Target, the ATP-dependent Clp protease adapter protein ClpS from Actinomycetes: MSVLTRHDPSAPRAVRPAPGESAPAGATDTALLERPHEDTARDRPWNVVVWNDPVNLMSYVAYVFRTHFGYSAAKAQRLMLEVHERGRSVVATGTKEKAELHVGAMHGYGLWATLEQAED

Starting binder, a 120-residue nanobody: DVQLVESGGGLVQAGGSLRLSCAASGFTVSDAYMYWGRQAPGKGREWVSDIAAGTGNTYYASSVKGRFTISRDNAKNTLYLQMNNLKPEDTALYYCVKVEMRGYISSRVWGQGTQVTVSS

The two are predicted to dock like this:
């Protein structure tokens, strides 16, 4: 009986598939991405959420926010403090595709991040 | 089975106080990211307050800072929101939220909510 905590490294794209699997797979074809109201015009944008991870230094987290997003030092520090003190912060918002790219970049920097559709 | 049950809402005059409770089952409140949100009639959902997993540090939306206090009781597996000096603009459905993760996508589980109505 092996250890089952495999945890998914997340590395695998499996995350999404699951369900909707597919990340916007359906949104890709030239049939105009016909999902008019799955993520419609009133659709909420998607959030890039960075989670607290005690492995990373606070100064490094702030550096990533300045460097990747181009934020001011003050904004990067406020977001880093939100991550540290609240456990998470929404550090960027945009289309699903842009948010996915940002989440991947955060993973490349070694930060724990998720994609989450905004409320409303 | 994750379940969140809010209670403690009601009708109160401006200046009054209420204490909301969110009884949780199916998980341990101190291990999860949880927060209080509210939704006033005709408005979008608004984050109100959260408490950091682990550290227990608290944060508040600017509209409630100084009047509301979030806390948790790990032995009762319950999250609280003490609301003092209530104002008519605090009238809303108040709900607690648990954040769930599946790979790099996160989502939220809401309770049914408890209504707070502040008169006059």
């Amino acid at each position: 009986m092996s250890v089952l905590t495999r945890h998914d490294p997340s590395a695998p794209r499996a995350v999404r598939p699951a369900p909707g699997e597919s990340a916007p797979a359906g949104a890709t074809d030239t049939a105009l991405l016909e999902r008019p109201h799955e993520d419609t015009a009133r659709d909420r944008p998607w959030n890039v959420v960075v989670w607290n991870d005690p492995v990373n230094l606070m100064s490094y987290v702030a550096y990533v926010f300045r460097t990747h997003f181009g934020y001011s030092a003050a904004k990067a520090q406020r977001l880093m403090l939100e991550v540290h003190e609240r456990g998470r912060s929404v550090v960027a918002t945009g289309t699903k595709e842009k948010a996915e790219l940002h989440v991947g970049a955060m993973h490349g920097y070694g930060l724990w991040a998720t994609l989450e559709q905004a409320e409303d | 089975d994750v379940q969140l049950v809010e209670s403690g809402g009601g009708l109160v005059q401006a200046g009054g106080s209420l204490r909301l409770s969110c009884a949780a089952s199916g998980f341990t409140v101190s291990d999860a990211y949880m927060y209080w949100g509210r939704q006033a009639p005709g408005k979008g959902r608004e984050w109100v307050s959260d408490i950091a997993a682990g550290t227990g540090n608290t944060y508040y939306a600017s509209s409630v800072k100084g009047r509301f206090t979030i806390s948790r009781d790990n032995a009762k597996n319950t999250l609280y929101l003490q609301m003092n000096n209530l104002k008519p603009e605090d009238t809303a459905l108040y709900y607690c939220v648990k954040v769930e993760m599946r790979g790099y996508i996160s989502s939220r589980v809401w309770g049914q909510g408890t209504q707070v109505t502040v008169s006059s």

The site on ClpS combines strand residues (N47, W51, R88, A113 to Q117), helix residues (E85, R86, E100, V103, H107) and loop residues (G87, W112, A118 to D120). Numbering runs sequentially along each chain, without an antibody scheme. All structures and binding outcomes here are model predictions, not experimental findings. Each round modifies the current lead, initially the starting nanobody.

## Round 1: A52Q/R108T

Against the target, A52Q/R108T is predicted to perform worse than the current lead. The swaps put a polar amide in CDR2 and remove a positive charge from CDR3. Neither design can be placed reliably on ClpS, so contacts offer no explanation. Both swaps are dropped.

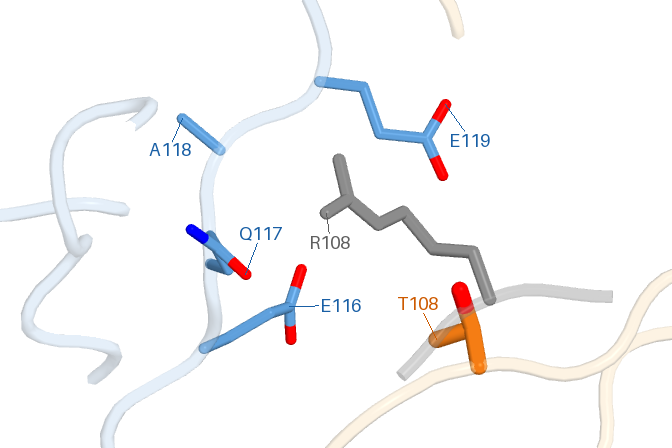
R108T near target E116, Q117, A118 and E119, with the old side chain gray, the new one orange and target residues blue. These views use one predicted model apiece and draw its polar contacts as dashes; a bond that most other predictions lack is treated as absent in the text.

## Round 2: Y59Q/R108F

Predicted binding after Y59Q/R108F is reduced. CDR2 loses an aromatic ring and CDR3 trades a charge for one, again without a dependable pose. Both rounds so far remove binder R108, which suggests it matters, though neither isolates it. The starting design stays.

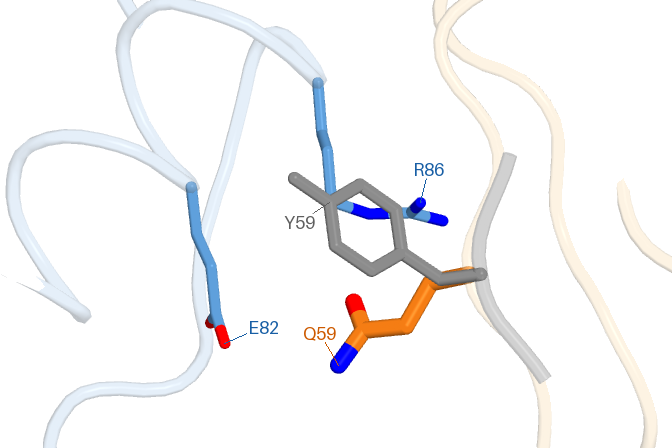
Y59Q with target E82 and R86.

## Round 3: Y33D/A52H/Y104I

Adding Y33D/A52H/Y104I is expected to leave binding about the same. Tyrosines in CDR1 and CDR3 become acidic and aliphatic respectively, and a CDR2 alanine grows to histidine. With the docking still uncertain, harmless swaps cannot be told from ones that cancel. None is kept.

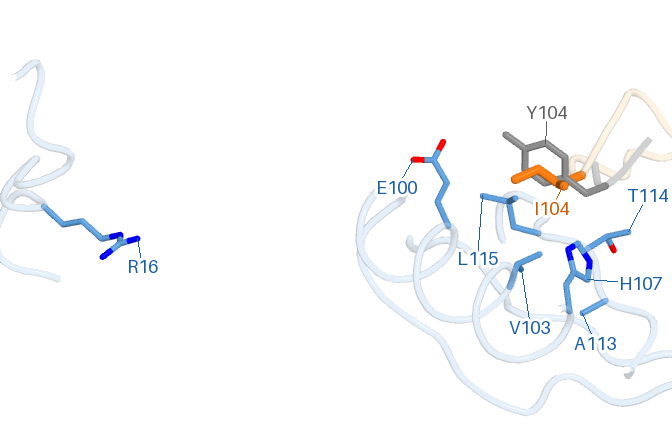
Y104I with target V103, H107, T114 and L115 among its neighbours.

## Round 4: I105S

All told, the I105S variant is modelled to bind more weakly and is set aside. A hydrophobic CDR3 side chain becomes small and polar. Lost nonpolar surface is a plausible cause, but there is no trustworthy pose to check.

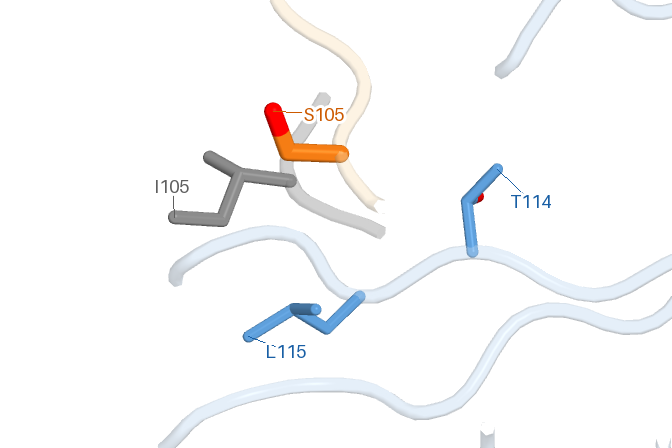
I105S with target T114 and L115.

## Round 5: M101I/S107R

In our computational screen, M101I/S107R is predicted to strengthen binding, and it becomes the current lead. The nanobody now settles into a defined pose, with I101 in CDR3 against target W51 and W112. A branched hydrocarbon suits these broad tryptophan rings and is less flexible than methionine. Binder R107 makes no lasting target contact, but the swaps arrive together, so neither can take sole credit.

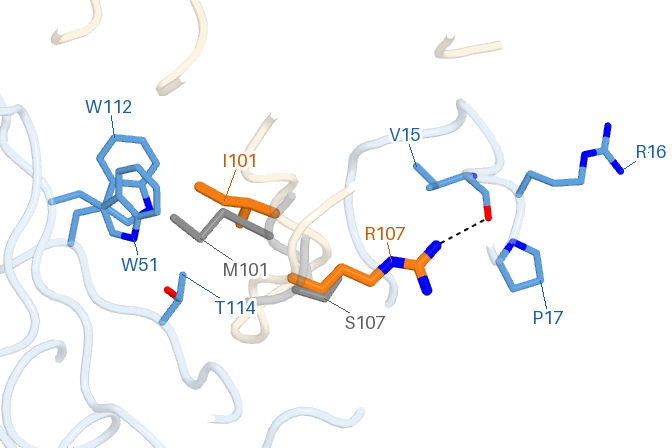
M101I/S107R with target residues including W51, W112 and T114.

## Round 6: Y33E/G103V

The Y33E/G103V variant is predicted to perform far worse than the current lead and is discarded. In the lead, Y33 of CDR1 rests on target W51 and R88 and hydrogen-bonds to R86, while G103 of CDR3 only grazes target P9 and T114. The variant has no clear pose. Glutamate may be a poor substitute for the ring even beside arginines, or valine may restrict a loop that needs glycine's flexibility.

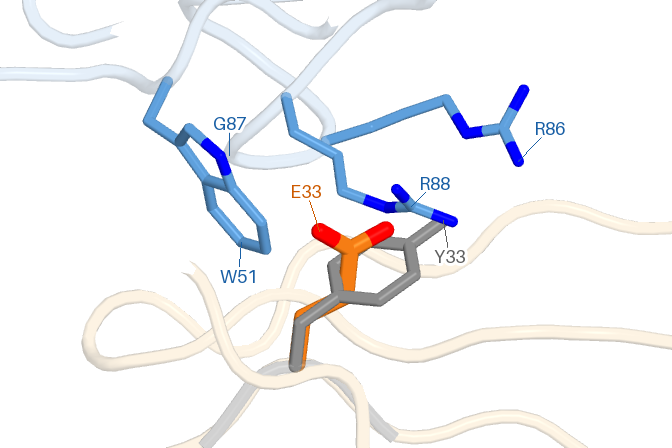
Y33E with target W51, R86, G87 and R88.

## Round 7: I101R/Y104D/R108V

Computed binding after I101R/Y104D/R108V is sharply reduced, so the lead stands. Before these CDR3 swaps, I101 lies against the target tryptophans and Y104 forms a backbone-to-backbone hydrogen bond with target L115. Binder R108 forms salt bridges with target E116 and E119 and hydrogen-bonds to the Q117 backbone. Afterwards no reliable pose remains. A charge on the aromatic patch, a charge beside L115 and the lost salt bridges could each contribute.

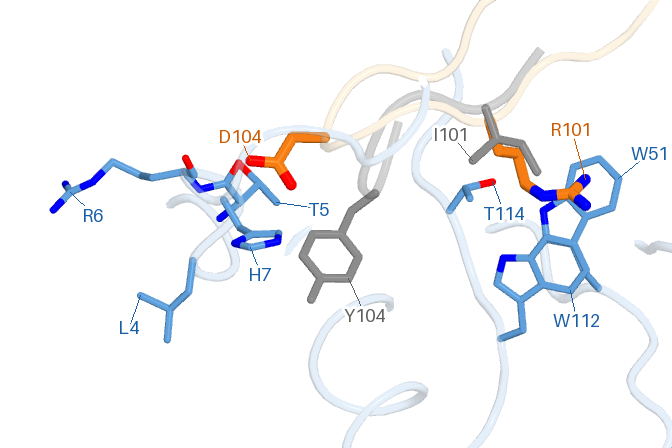
I101R/Y104D with target residues including W51, W112 and T114.

## Round 8: D50E

Adding D50E is expected to make binding much weaker, and it is not kept. D50 in CDR2 forms a salt bridge with target R86, whereas the variant cannot be docked with confidence. Glutamate has the same charge and one more methylene, so this pairing probably depends on side-chain length.

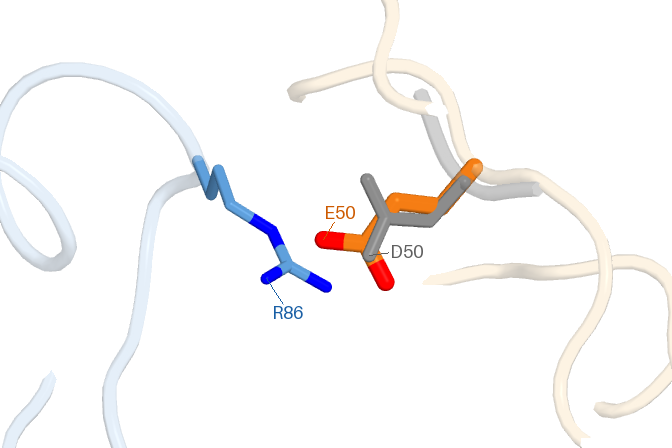
D50E with target R86.

## Round 9: R102V

Overall, the R102V variant is modelled to bind more strongly and becomes the current lead. R102 in CDR3 has no stable partner on the target; valine just brushes target S22, and the pose shifts. So faint a contact does not explain the gain. Removing an unpaired charge or reshaping the loop may help.

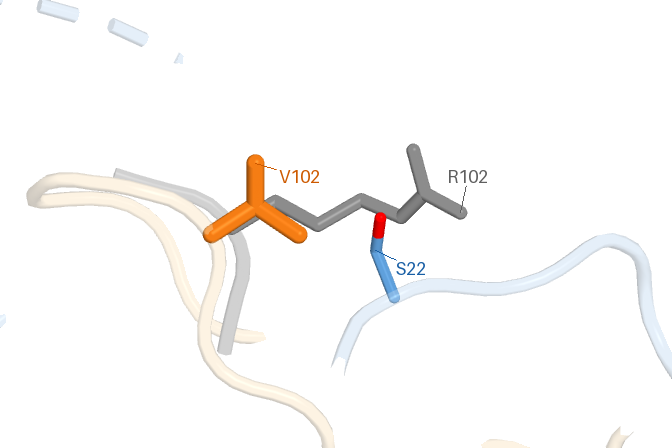
R102V with target S22.

## Round 10: I105S

Screened on this lead, I105S is predicted to weaken binding greatly and is dropped again. Binder I105 touches target T114 and L115 only lightly, yet with serine the pose becomes uncertain. Those contacts hardly account for the size of the loss; hydrophobic bulk here may also support the shape of CDR3.

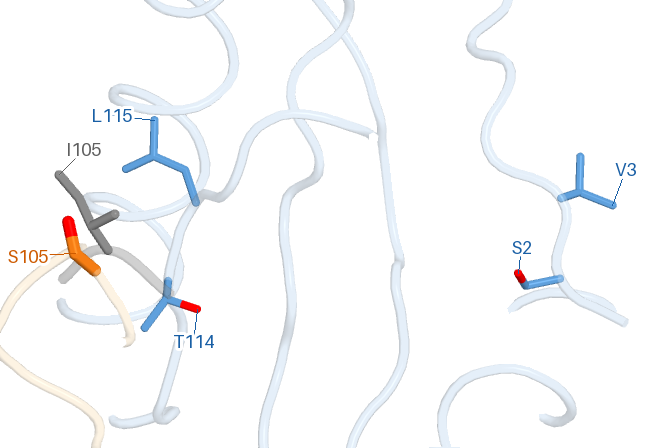
I105S with target S2, V3, T114 and L115.

## Round 11: Y104R

Against ClpS, Y104R is predicted to fare far worse than the current lead, so tyrosine stays. Binder Y104 both packs against target L115 and pairs with its backbone, while the variant finds no convincing pose. Arginine could in principle make the same backbone bond, which points to the lost ring or the added charge as the cause.

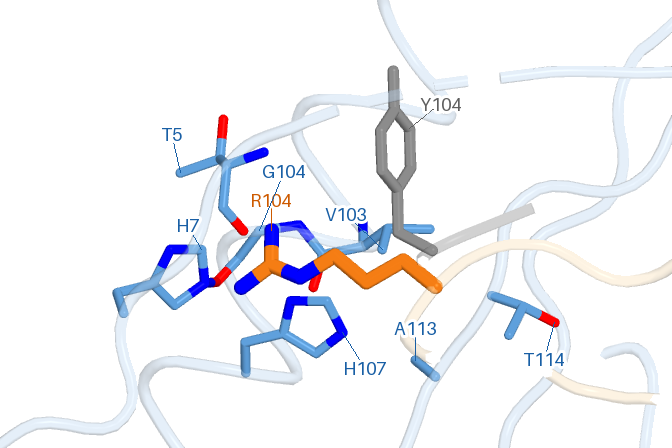
Y104R with target residues including V103, G104, H107 and T114.

## Round 12: F27H

Predicted binding after F27H is essentially unchanged, and the lead keeps F27. The pose shifts, but neither residue at this CDR1 position engages the target consistently, which probably explains the tolerance.

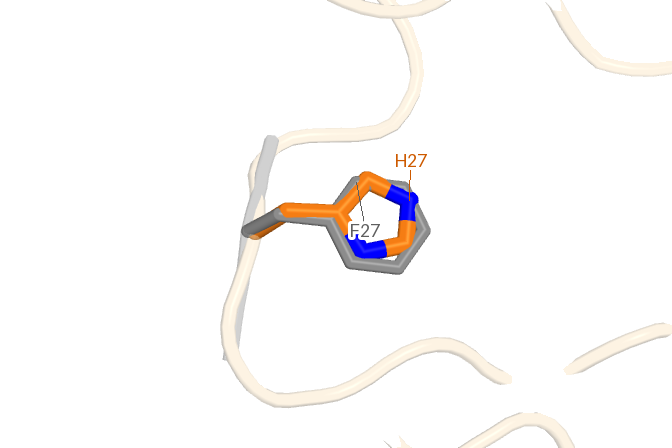
F27H, with no target residue close enough to draw.

## Round 13: S106Y/R107L

Adding S106Y/R107L is expected to make binding far weaker, and both swaps are discarded. S106 in CDR3 sits against target T114, hydrogen-bonds to T114 and E116, and pairs backbone to backbone with L115. Binder R107 has no regular contact. The variant lacks a settled pose, plausibly because tyrosine is too large for serine's place, although leucine may contribute.

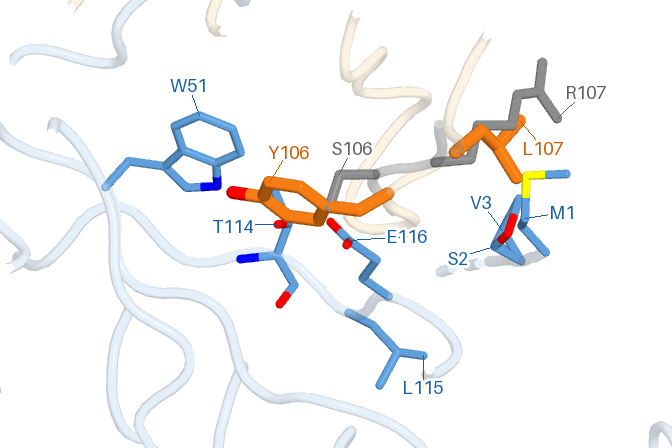
S106Y/R107L with target residues including W51, T114, L115 and E116.

## Round 14: A53P/Y59F/I105L

All told, A53P/Y59F/I105L is modelled to bind more strongly and becomes the current lead. In CDR2, P53 lightly touches target R86 and G87, where alanine had no steady contact. Binder F59 gives up tyrosine's hydrogen bond to target E85 but still lies against E85 and R86. In CDR3, L105 turns a glancing contact with target L115 into proper packing. The pose shifts, and binder W47 leaves target R86. Better nonpolar fit may outweigh these losses, but no swap is tested alone.

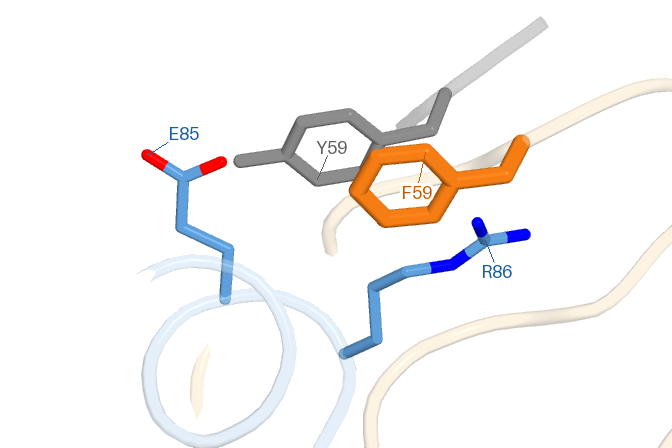
Y59F with target E85 and R86.

## Round 15: Y35L/Y104W/L105M

Our screen predicts that Y35L/Y104W/L105M weakens binding severely, so it is not carried forward. Binder W104 keeps the backbone bond to target L115 but now packs against V103, G104 and H107, and binder M105 contacts target W46 as well as L115. However, L35 in CDR1 cannot make tyrosine's hydrogen bond to target E119. As the pose shifts, binder R108 also loses its packing against target E116 and its bond to the Q117 backbone. The new nonpolar contacts apparently fail to compensate.

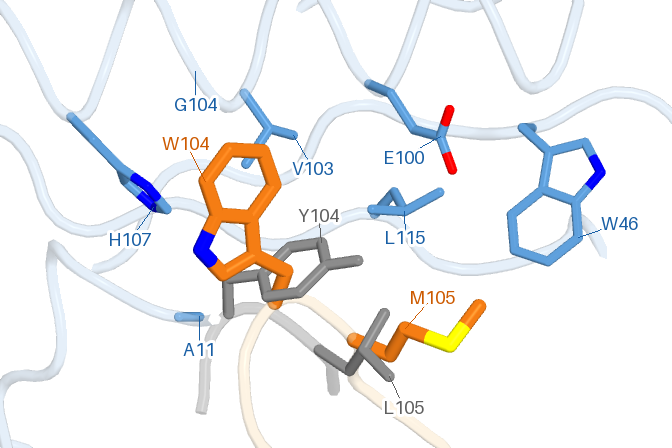
Y104W/L105M with target residues including W46, V103, H107 and L115.

## Round 16: Y35E/Y104K

The Y35E/Y104K variant is predicted to perform far worse than the current lead and is rejected. It adopts a different pose, in which binder E35 forms salt bridges with target R86 and R88, replacing tyrosine's bond to E119. Binder K104 retains the backbone bond to target L115 but loses the packing. The new salt bridges may come at the expense of a better overall arrangement.

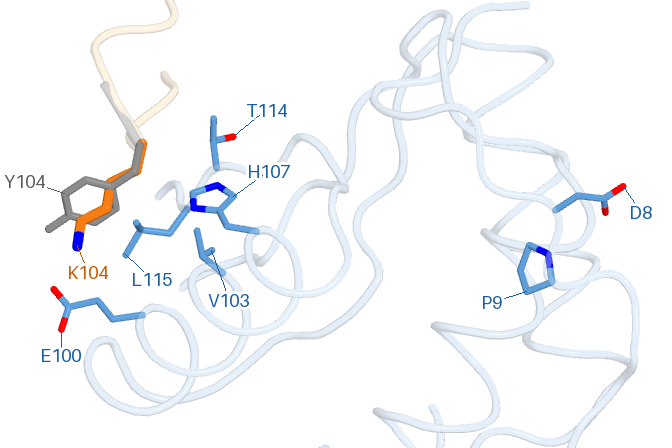
Y104K with target residues including E100, V103, H107 and L115.

## The best design and what ClpS favors

The round 14 variant ranks highest, carrying A53P/Y59F/M101I/R102V/I105L/S107R. Its predicted binding is far better than the starting design's, and its interface is modelled with moderate confidence.

Final sequence: DVQLVESGGGLVQAGGSLRLSCAASGFTVSDAYMYWGRQAPGKGREWVSDIAPGTGNTFYASSVKGRFTISRDNAKNTLYLQMNNLKPEDTALYYCVKVEIVGYLSRRVWGQGTQVTVSS

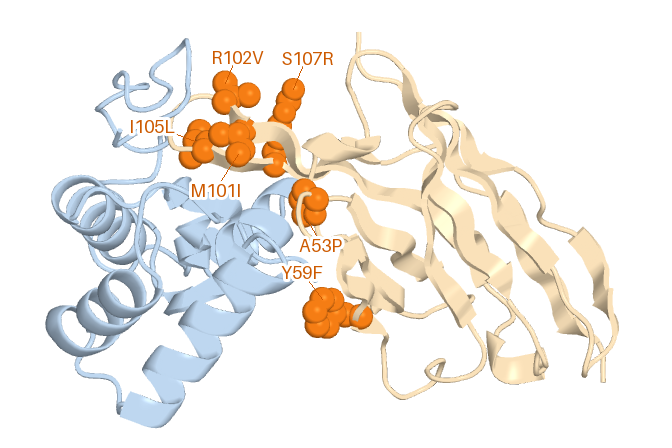
The whole final complex, with ClpS pale blue, the nanobody pale orange and side chains that differ from the start as orange spheres.

The predictions favor a CDR3 that pairs with the backbone of target L115 through binder positions 104 and 106, with tyrosine at 104 and a small hydrogen-bonding serine at 106. They favor nonpolar side chains nearby: binder L105 on target L115, V99 on target W51, and I101 across target W51, W112 and T114.

Around that core, the preferred design matches the target's charges. Binder R108 meets target E116 and E119, and binder Y35 also hydrogen-bonds to E119. The short acid D50 pairs with target R86, which binder A52 also contacts. Aromatic rings at binder positions 33 and 59 cover target W51 and R88, and E85 and R86, respectively.

Single swaps argue against a longer acid at binder position 50, arginine at 104 and serine at 105, and prefer valine to arginine at 102. Combined swaps suggest, less firmly, avoiding charge at 101, bulk at 106 and the loss of Y35 or R108. Extra contacts that displace the existing ones are no guarantee of better predicted binding.